The starting design was an antibody Fv modelled against a MoaD/ThiS family protein from Ignisphaera aggregans. All structures and binding effects described here were inferred by computation, not observed in experiments.

Target sequence: MNCIAKIKFLGRFKADVGFSSIDISIQGRTPIKSLLKELRQSYKTLSEVIDEDGTPRYDIMILINGVDINVVENLDELYIEDSDEILLVPITHGGSI

Starting design: VH: EVQLQQSGGELAKPGASVKMSCKSSGYTFSFQATHWAKQAAGAGLEWIGYIIPLSGSTAYNAAFKGKATLAADKSSSTAYMAAAALTSEDSAVYYCARGKNSELAYWGQGTTLTVSS VL: DVLMTQAPLTLPVSLGDQASISCRSSQALLNSNGDSLLEWYLQKPGQSPALLIYKASNRASGVPDRFSGSGSGTDFTLKISRVEAEDLGVYYCFQNFFNPRTFGGGTKLEIK

Co-folded model of the target and the binder:
Amino acid sequence: MNCIAKIKFLGRFKADVGFSSIDISIQGRTPIKSLLKELRQSYKTLSEVIDEDGTPRYDIMILINGVDINVVENLDELYIEDSDEILLVPITHGGSI
Amino acid sequence: EVQLQQSGGELAKPGASVKMSCKSSGYTFSFQATHWAKQAAGAGLEWIGYIIPLSGSTAYNAAFKGKATLAADKSSSTAYMAAAALTSEDSAVYYCARGKNSELAYWGQGTTLTVSS
Amino acid sequence: DVLMTQAPLTLPVSLGDQASISCRSSQALLNSNGDSLLEWYLQKPGQSPALLIYKASNRASGVPDRFSGSGSGTDFTLKISRVEAEDLGVYYCFQNFFNPRTFGGGTKLEIK
Repeated sequence: MNCIAKIKFLGRFKADVGFSSIDISIQGRTPIKSLLKELRQSYKTLSEVIDEDGTPRYDIMILINGVDINVVENLDELYIEDSDEILLVPITHGGSI
Repeated sequence: EVQLQQSGGELAKPGASVKMSCKSSGYTFSFQATHWAKQAAGAGLEWIGYIIPLSGSTAYNAAFKGKATLAADKSSSTAYMAAAALTSEDSAVYYCARGKNSELAYWGQGTTLTVSS
Repeated sequence: DVLMTQAPLTLPVSLGDQASISCRSSQALLNSNGDSLLEWYLQKPGQSPALLIYKASNRASGVPDRFSGSGSGTDFTLKISRVEAEDLGVYYCFQNFFNPRTFGGGTKLEIK
């Protein structure tokens, strides 16, 4: 029991946030959307890729323990727990330069 | 980096209640637990509990369950501790503390509570 | 609750001496990553506590290298290689793994 989850940032997110990772205090489990809403409020670069309700947009990939959250049918039922690693990866889709 | 500014000292009568605050500057307030500790005059540190603002989760030392109530306001980056049914044994300095990670790297200056006997 | 036992309660030293403070927990503090979630704090007279060591052996930012932490599981030691005047105060160990979190009783480092 570590009581901590870790957020890791890659690419331009790492540069813009100013850290490679942030620890999050965990007791039990926390809805992923609660975390994403808070990240959007805390960092401008993330407010551009996460909607107000915590839904990620198409230009960010989010992995929990290596698994892309887009494989989950209902994001509202997805939680982070003790020792989880959450990776935020910027995605450039074709045509952006 | 992070600074914790606690509310001013309190003078209270037995049976009263108080609410003290701990305002965090900087970032990551919501992501990290804010811990509270008590130090009576000439005594060691006693852990009261913590609150995680992101989830609202709390943990308490059993000795303070029913005595202390912890709360957080994410919009103002402020943690609160309320204490009820005060006695002279509640007279102490109360600290808040938090970190960038789990360790308590940042401490408030302390709030002195004096409960008349 | 996890009992944290410090020894000695009072440690008189001369400036320049090595000082050694022990902390023992009633339960192992090892997490699943193998980290011992044991921290050391110094409270100088009239001040708030300040973090010295986390995860048993890592120095916090700005802490001089004369401070070192060691130990794992249940037995932990803080050493000061050469005591300076600004090191005087009360040292607390703190386990940050089990709820409720618990402090040790403190060790007062003072001049002989």

Numbering runs sequentially along each chain, not by an antibody scheme. Binder residues are marked HC (heavy chain) or LC (light chain); all others are the target's.

CDR-H1 lay along a target strand, where HC Phe31, Gln32 and Ala33 hydrogen-bonded to Asp23 and Ser25, largely through backbone atoms. HC Phe31 and Leu54 also packed against the helix carrying Leu35 and Glu38, and framework HC Lys74 formed a salt bridge with Glu38. CDR-H2 gathered around Gln27, while the light chain touched the target's N-terminus.

Introduced into the starting design, HC Ser30Pro and HC Asn101Ser produced a predicted gain in binding. The proline gave up serine's hydrogen bond to target Glu38 but still packed there, and its ring may have stiffened the loop. HC Ser101 kept asparagine's packing on Asp23 and added a hydrogen bond, a natural role for a hydroxyl beside a carboxylate. HC Phe31 also reached Ile22. Neither substitution was tested alone, and both were carried forward.

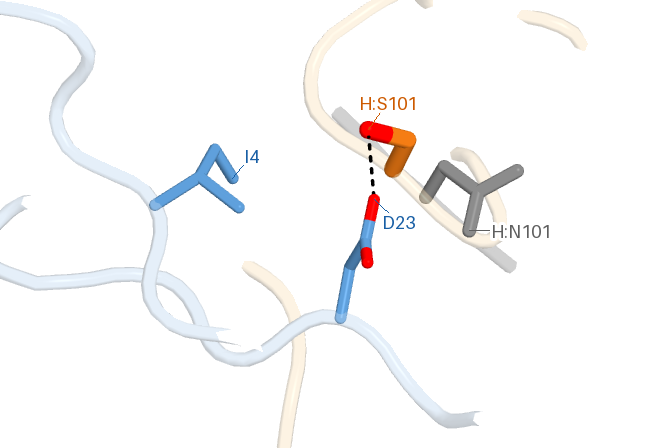
HC Asn101Ser near target Ile4 and Asp23, with the old side chain gray, the new one orange and target residues blue. The close-ups each come from a single predicted structure, whose polar contacts are dashed; a bond that most other predictions lack is treated as absent in the text.

The model suggested that HC Phe31Ile, HC Tyr50His and LC Asn31Leu greatly hindered recognition of the target. The Fv adopted a different pose. HC Phe31 had lain among Ile22, Ile24, Leu35 and Leu39, whereas the isoleucine met Val67. HC His50 only grazed Glu81 in place of bonding to Gln27, and LC Leu31 left Asn2 for Pro31 and Tyr79. Removing an aromatic anchor and polar contacts together probably undermined the original fit.

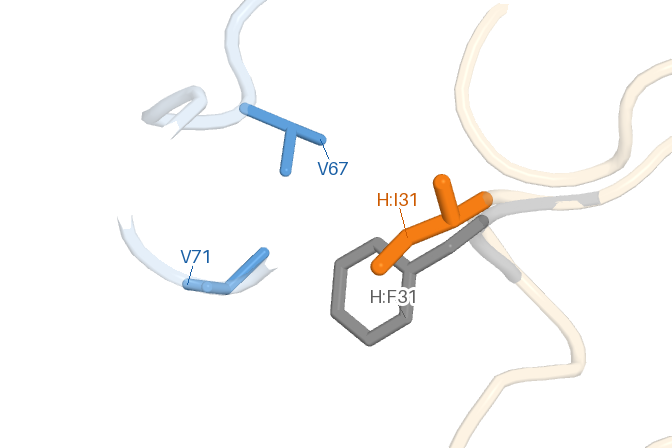
HC Phe31Ile near target Val67 and Val71, with the old binder superimposed on the new pose.

With HC Tyr50Ala and HC Lys100Gln, predicted affinity fell far below that of the best design so far. No reliable pose emerged. HC Lys100 had only brushed target Asp23, but HC Tyr50 had packed against and hydrogen-bonded to Gln27. Alanine's methyl group could hardly replace that, making it the likelier cause.

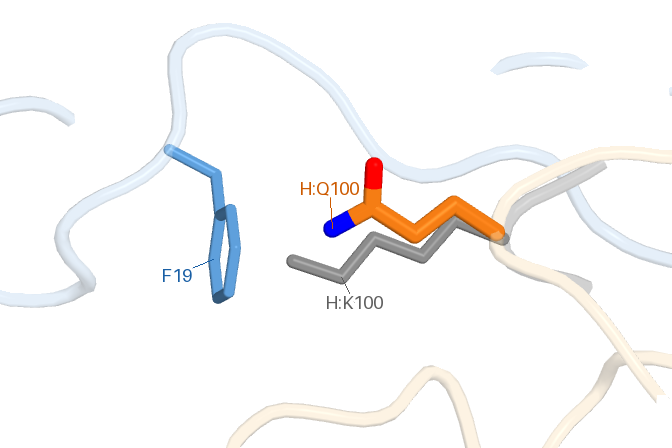
HC Lys100Gln and target Phe19, with the variant overlaid on the earlier pose.

When the binder acquired LC Ser32Leu and LC Leu37Ile, the complex was predicted to be about as stable as before. LC Ser32 had by then only skimmed Met1, Asn2 and Ser83, and neither new side chain held a steady contact. The hydrogen bond from LC Asn31 to target Asn2 disappeared, apparently at little cost. The pair was not kept.

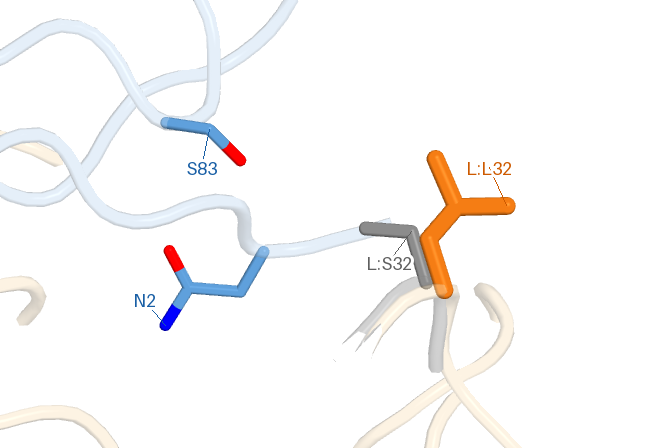
LC Ser32Leu near target Asn2 and Ser83.

For predicted binding, HC Tyr27Ile with HC Ile52Tyr was strongly detrimental. The model could not place the variant with confidence. In the best design so far, HC Tyr27 lay only lightly against Ser42 and Tyr43, while HC Ile52 packed on Ser25 and Ile26. A long aromatic side chain may have crowded that closer contact.

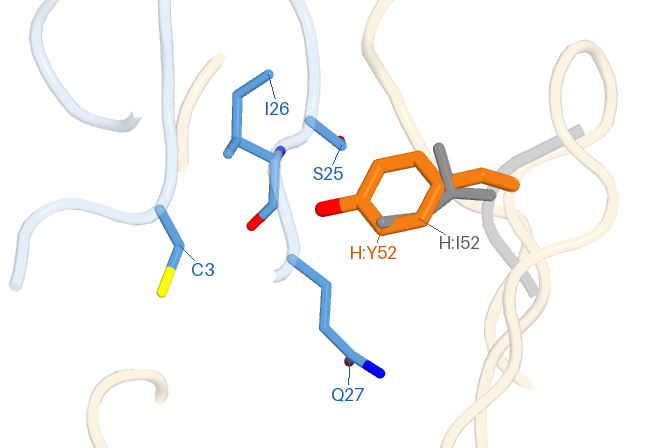
HC Ile52Tyr near target Ser25, Ile26 and Gln27, with the variant overlaid on the earlier pose.

Between the best design so far and a variant carrying HC Tyr50Phe and HC Leu54Arg, the former was by far the better predicted binder. Phenylalanine still packed on target Gln27 but lacked the hydroxyl to bond with it. Arginine touched Glu38 and bonded to the Ser25 backbone, yet lost leucine's packing on Thr30 and Leu35, a patch that probably prefers a nonpolar partner. Gains elsewhere, including HC Ser102 bonding to Asn2, did not compensate.

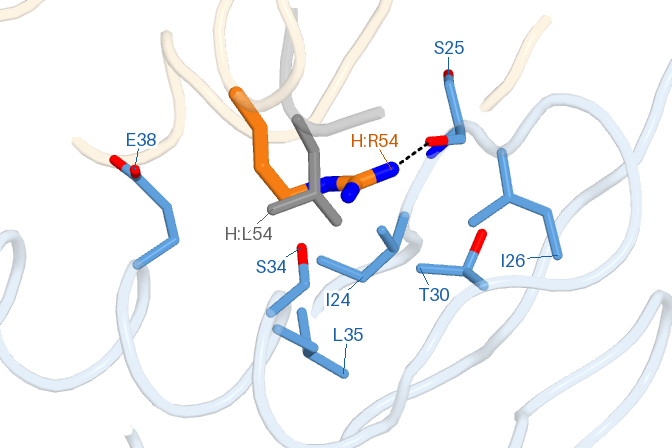
HC Leu54Arg among target Ser25, Thr30, Leu35 and Glu38.

Added to the best design so far, HC Gln32Lys and HC Ser102Met caused a large loss in predicted binding. No dependable pose remained. HC Gln32 had hydrogen-bonded to the backbone of target Asp23, and the small HC Ser102 had rested on Ile4. A charged group at the strand or added bulk beside Ile4 could each have spoiled the fit.

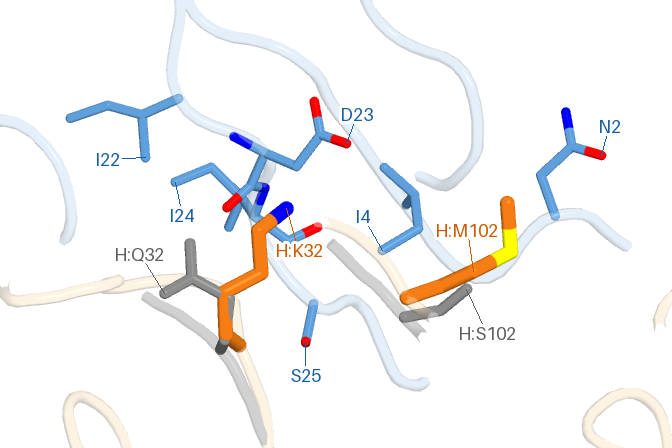
HC Gln32Lys and HC Ser102Met near target Ile4 and Asp23, with the variant overlaid on the earlier pose.

The model indicated that HC Tyr50Glu and HC Ser57Tyr severely impaired recognition. Both original residues had contacted target Gln27. The variant settled elsewhere, with HC Tyr57 against Glu81 and HC Glu50 close to that same acid, where like charges would repel. Remodelling both partners of Gln27 plausibly released the original pose.

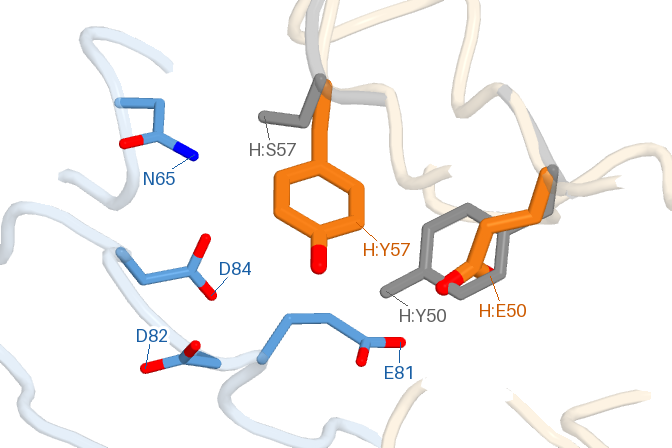
HC Ser57Tyr and HC Tyr50Glu near target Glu81, Asp82 and Asp84, with the old binder superimposed on the new pose.

For the variant with HC Pro30Arg and HC Tyr50Trp, computed affinity decreased sharply. The arginine kept proline's packing on target Glu38 and added a salt bridge to it and a hydrogen bond to Gln41. Tryptophan still bonded to Gln27, though it now packed on Cys3. These contacts did not explain the loss, a reminder that a richer-looking interface need not be a better one.

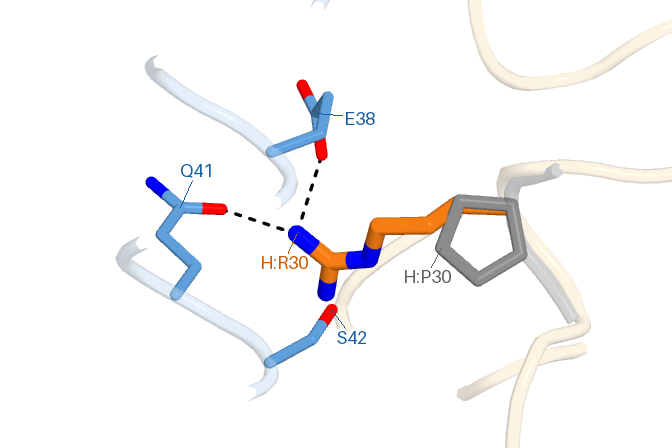
HC Pro30Arg near target Glu38, Gln41 and Ser42.

Once the binder took on HC Lys100Leu and LC Ser36Asn, the modelled complex became more stable. Leucine, like lysine, only brushed target Asp23, and LC position 36 had no steady contact before or after. The effect may have been indirect: HC Tyr27 now packed on Phe19 and HC Thr28 on Ile22, although LC Asn31 lost its bond to Asn2. Both substitutions were carried forward.

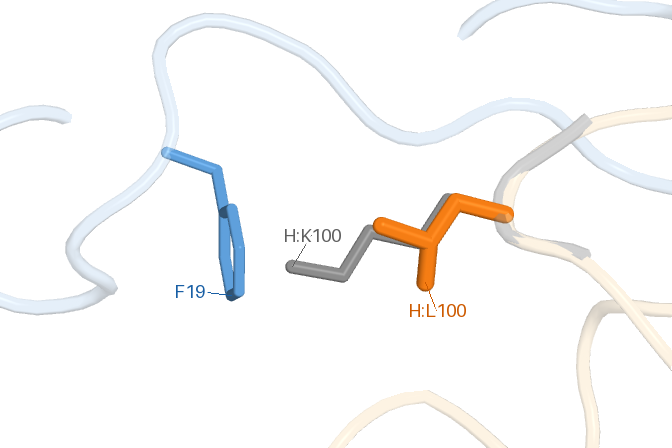
HC Lys100Leu and target Phe19.

HC Tyr50Thr with HC Ile52Trp was predicted to be highly detrimental. The short threonine lost tyrosine's contacts with target Asn2 and Gln27. Tryptophan kept isoleucine's packing on Ser25 and Ile26 and reached Gln27, but the HC Ala33 backbone bond to Ser25 vanished, as did packing by HC Thr28 and Ser101. The larger ring may have pushed the binder away from the strand.

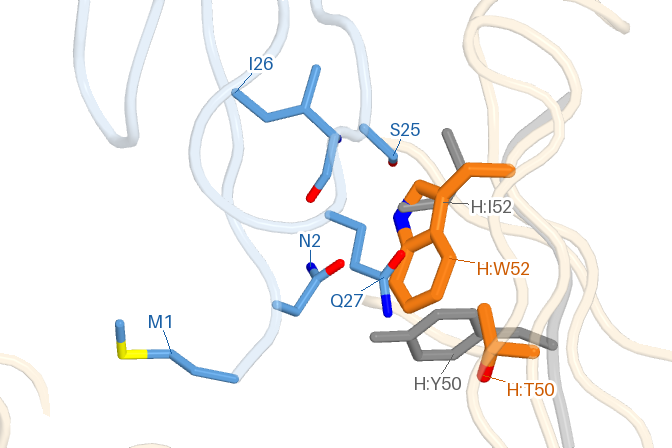
HC Ile52Trp and HC Tyr50Thr near target Asn2, Ser25, Ile26 and Gln27.

Compared with a variant bearing HC Leu54Pro and LC Asn99Asp, the best design so far was expected to bind much better. The variant had no convincing pose. LC Asn99 had scarcely met target Gln27, whereas HC Leu54 had covered Thr30, Leu35 and Glu38. Proline has less reach and constrains the backbone, so it probably could not preserve that packing.

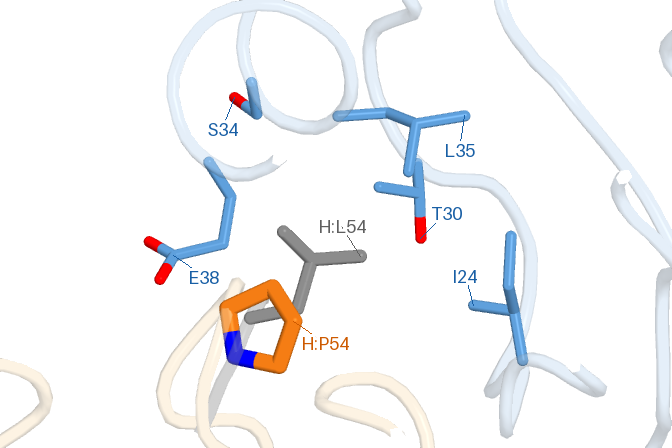
HC Leu54Pro near target Thr30, Leu35 and Glu38, with the variant overlaid on the earlier pose.

Introducing HC Pro30Thr and HC Ser101Asn produced a steep drop in predicted binding. The pose became uncertain. The substitutions removed the proline packed on target Glu38 and the serine bonded to Asp23. This agreed with the earlier gain at these positions but again did not separate them, and asparagine had been compatible with the starting pose.

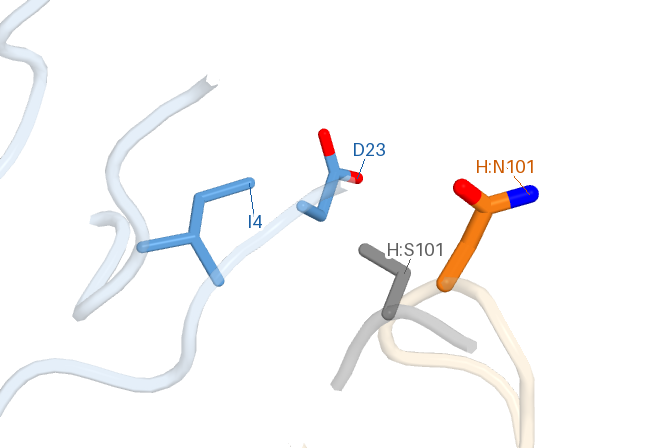
HC Ser101Asn near target Ile4 and Asp23.

According to the model, HC Ile52Tyr and HC Leu100Gly badly weakened recognition. As in the earlier variant with this tyrosine, no trustworthy pose was found, strengthening the suspicion that target Ser25 and Ile26 left little room for a ring. HC Leu100 had only grazed Asp23, but glycine might also have loosened CDR-H3.

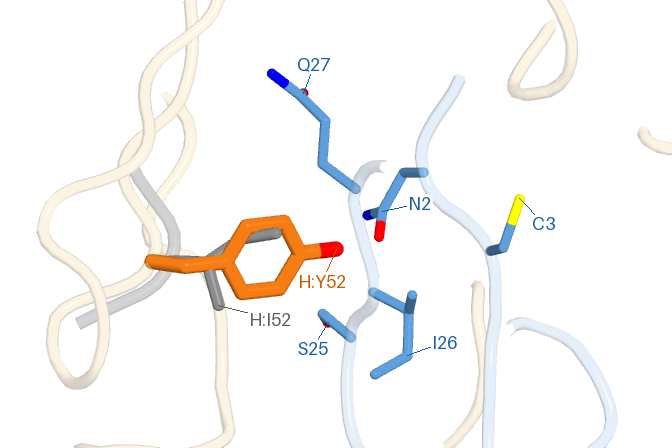
HC Ile52Tyr near target Ser25, Ile26 and Gln27, with the variant overlaid on the earlier pose.

With HC Pro30Thr, HC Ala33Glu and HC Leu100Phe, predicted affinity was greatly reduced. Threonine still packed on target Glu38, phenylalanine reached Phe19, and the light chain gained backbone bonds to Asn2. However, HC Glu33 packed on Ser25 without alanine's backbone hydrogen bond, HC Tyr50 lost Gln27, and HC Thr28 lost Ile22. A long, charged side chain at the strand may have displaced its neighbors.

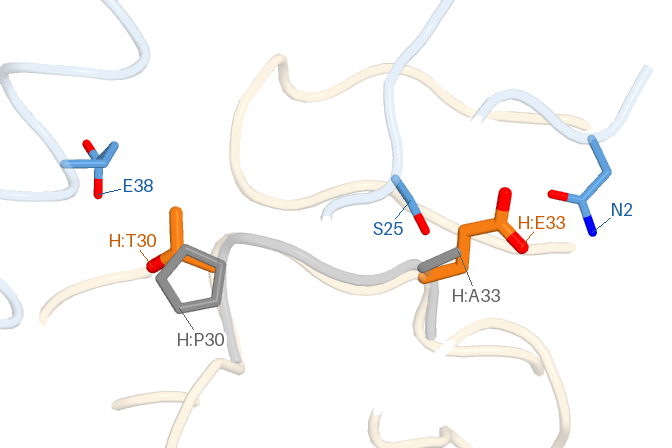
HC Pro30Thr and HC Ala33Glu with target Asn2, Ser25 and Glu38.

When the binder gained HC Tyr27Arg, HC Ala105Ser and LC Phe98Tyr, the complex was computed to be more stable. Tyrosine had packed on target Phe19. Arginine instead formed a salt bridge with Asp16, bonded to its backbone, and engaged Tyr43 through packing and a backbone hydrogen bond. HC Phe31 also reached Tyr43. The other two positions had no steady target contact before or after, so the arginine was the likeliest contributor, though it was not tested alone. All three were carried forward.

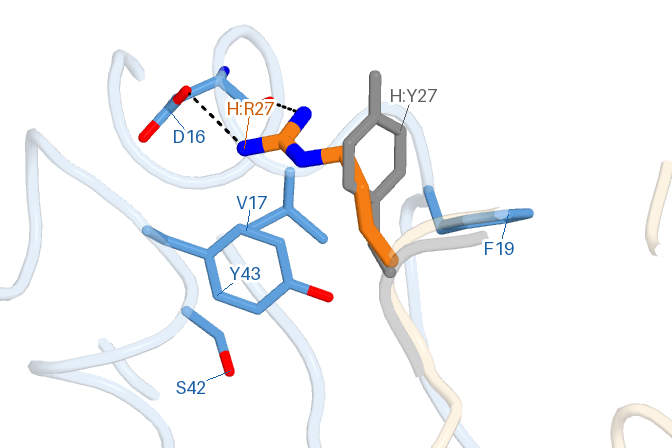
HC Tyr27Arg among target Asp16, Phe19 and Tyr43.

For predicted binding, HC Leu54Lys with HC Ser55Arg was very unfavorable. The model found no secure placement. HC Ser55 had just touched target Thr30, while HC Leu54 had packed on Thr30, Leu35 and Glu38. Despite that nearby acid, positive charge seemed a poor replacement for nonpolar packing, as it had with HC Leu54Arg.

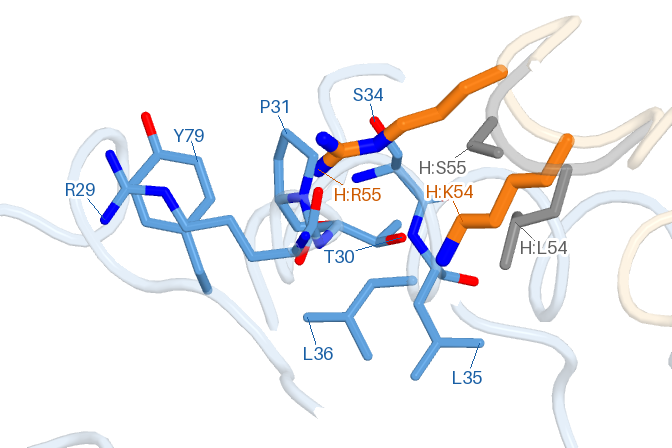
HC Leu54Lys and HC Ser55Arg near target Arg29, Thr30 and Leu35, with the variant overlaid on the earlier pose.

Against a variant with HC Ala33Glu and HC Ile52Asp, the best design so far was much the stronger predicted binder. No well-defined pose was obtained. HC Ala33 had bonded to target Ser25 through its backbone, and HC Ile52 had packed on Ser25 and Ile26. Two carboxylates against this uncharged stretch would probably shed water without finding a compensating charge.

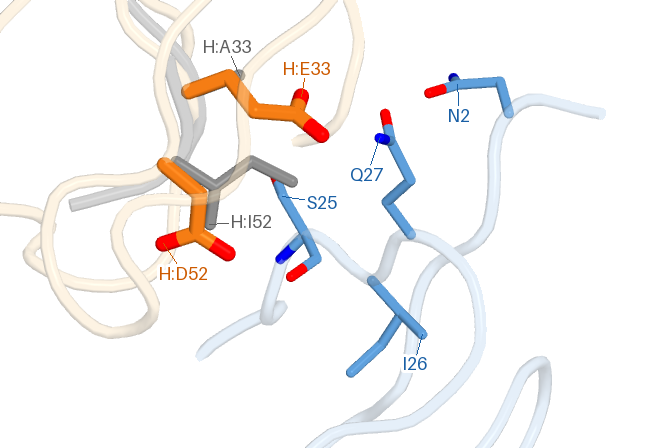
HC Ile52Asp and HC Ala33Glu near target Ser25, Ile26 and Gln27, with the variant overlaid on the earlier pose.

The best design overall combined HC Tyr27Arg, Ser30Pro, Lys100Leu, Asn101Ser and Ala105Ser with LC Ser36Asn and Phe98Tyr. It was predicted to bind far better than the starting design, with a confidently modelled interface.

Final design: VH: EVQLQQSGGELAKPGASVKMSCKSSGRTFPFQATHWAKQAAGAGLEWIGYIIPLSGSTAYNAAFKGKATLAADKSSSTAYMAAAALTSEDSAVYYCARGLSSELSYWGQGTTLTVSS VL: DVLMTQAPLTLPVSLGDQASISCRSSQALLNSNGDNLLEWYLQKPGQSPALLIYKASNRASGVPDRFSGSGSGTDFTLKISRVEAEDLGVYYCFQNFYNPRTFGGGTKLEIK

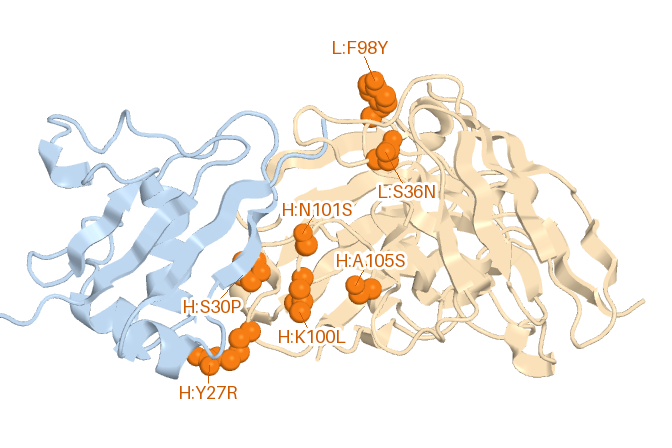
The whole final complex, with the target pale blue, the binder pale orange and side chains that differ from the start as orange spheres.

For this target, the predictions favored preserving the core and refining its edges. The core paired HC Phe31, Gln32 and Ala33 with the target strand from Asp23 to Ser25. It called for an aromatic ring at HC 31 against Ile22, Leu35 and Leu39, a small residue at HC 33, and medium-sized aliphatic side chains at HC 52 and 54 against Ile26, Thr30 and Leu35. Tyrosine at HC 50 suited Gln27; every variant replacing it fared far worse, although each carried other substitutions too.

Around that core, the predictions favored arginine at HC 27 facing Asp16, proline at HC 30 and lysine at HC 74 beside Glu38, leucine at HC 100, and serines at HC 101 and 102 near Asp23 and Ile4. LC Phe97 and Arg101 held the target's N-terminus in the final model. The changes to avoid, judged from these combined substitutions, were large rings at HC 52, acids at HC 33, 50 or 52, and positive charge or proline at HC 54. New contacts did not appear to repay any disturbance of the strand pairing or the nonpolar packing beside it.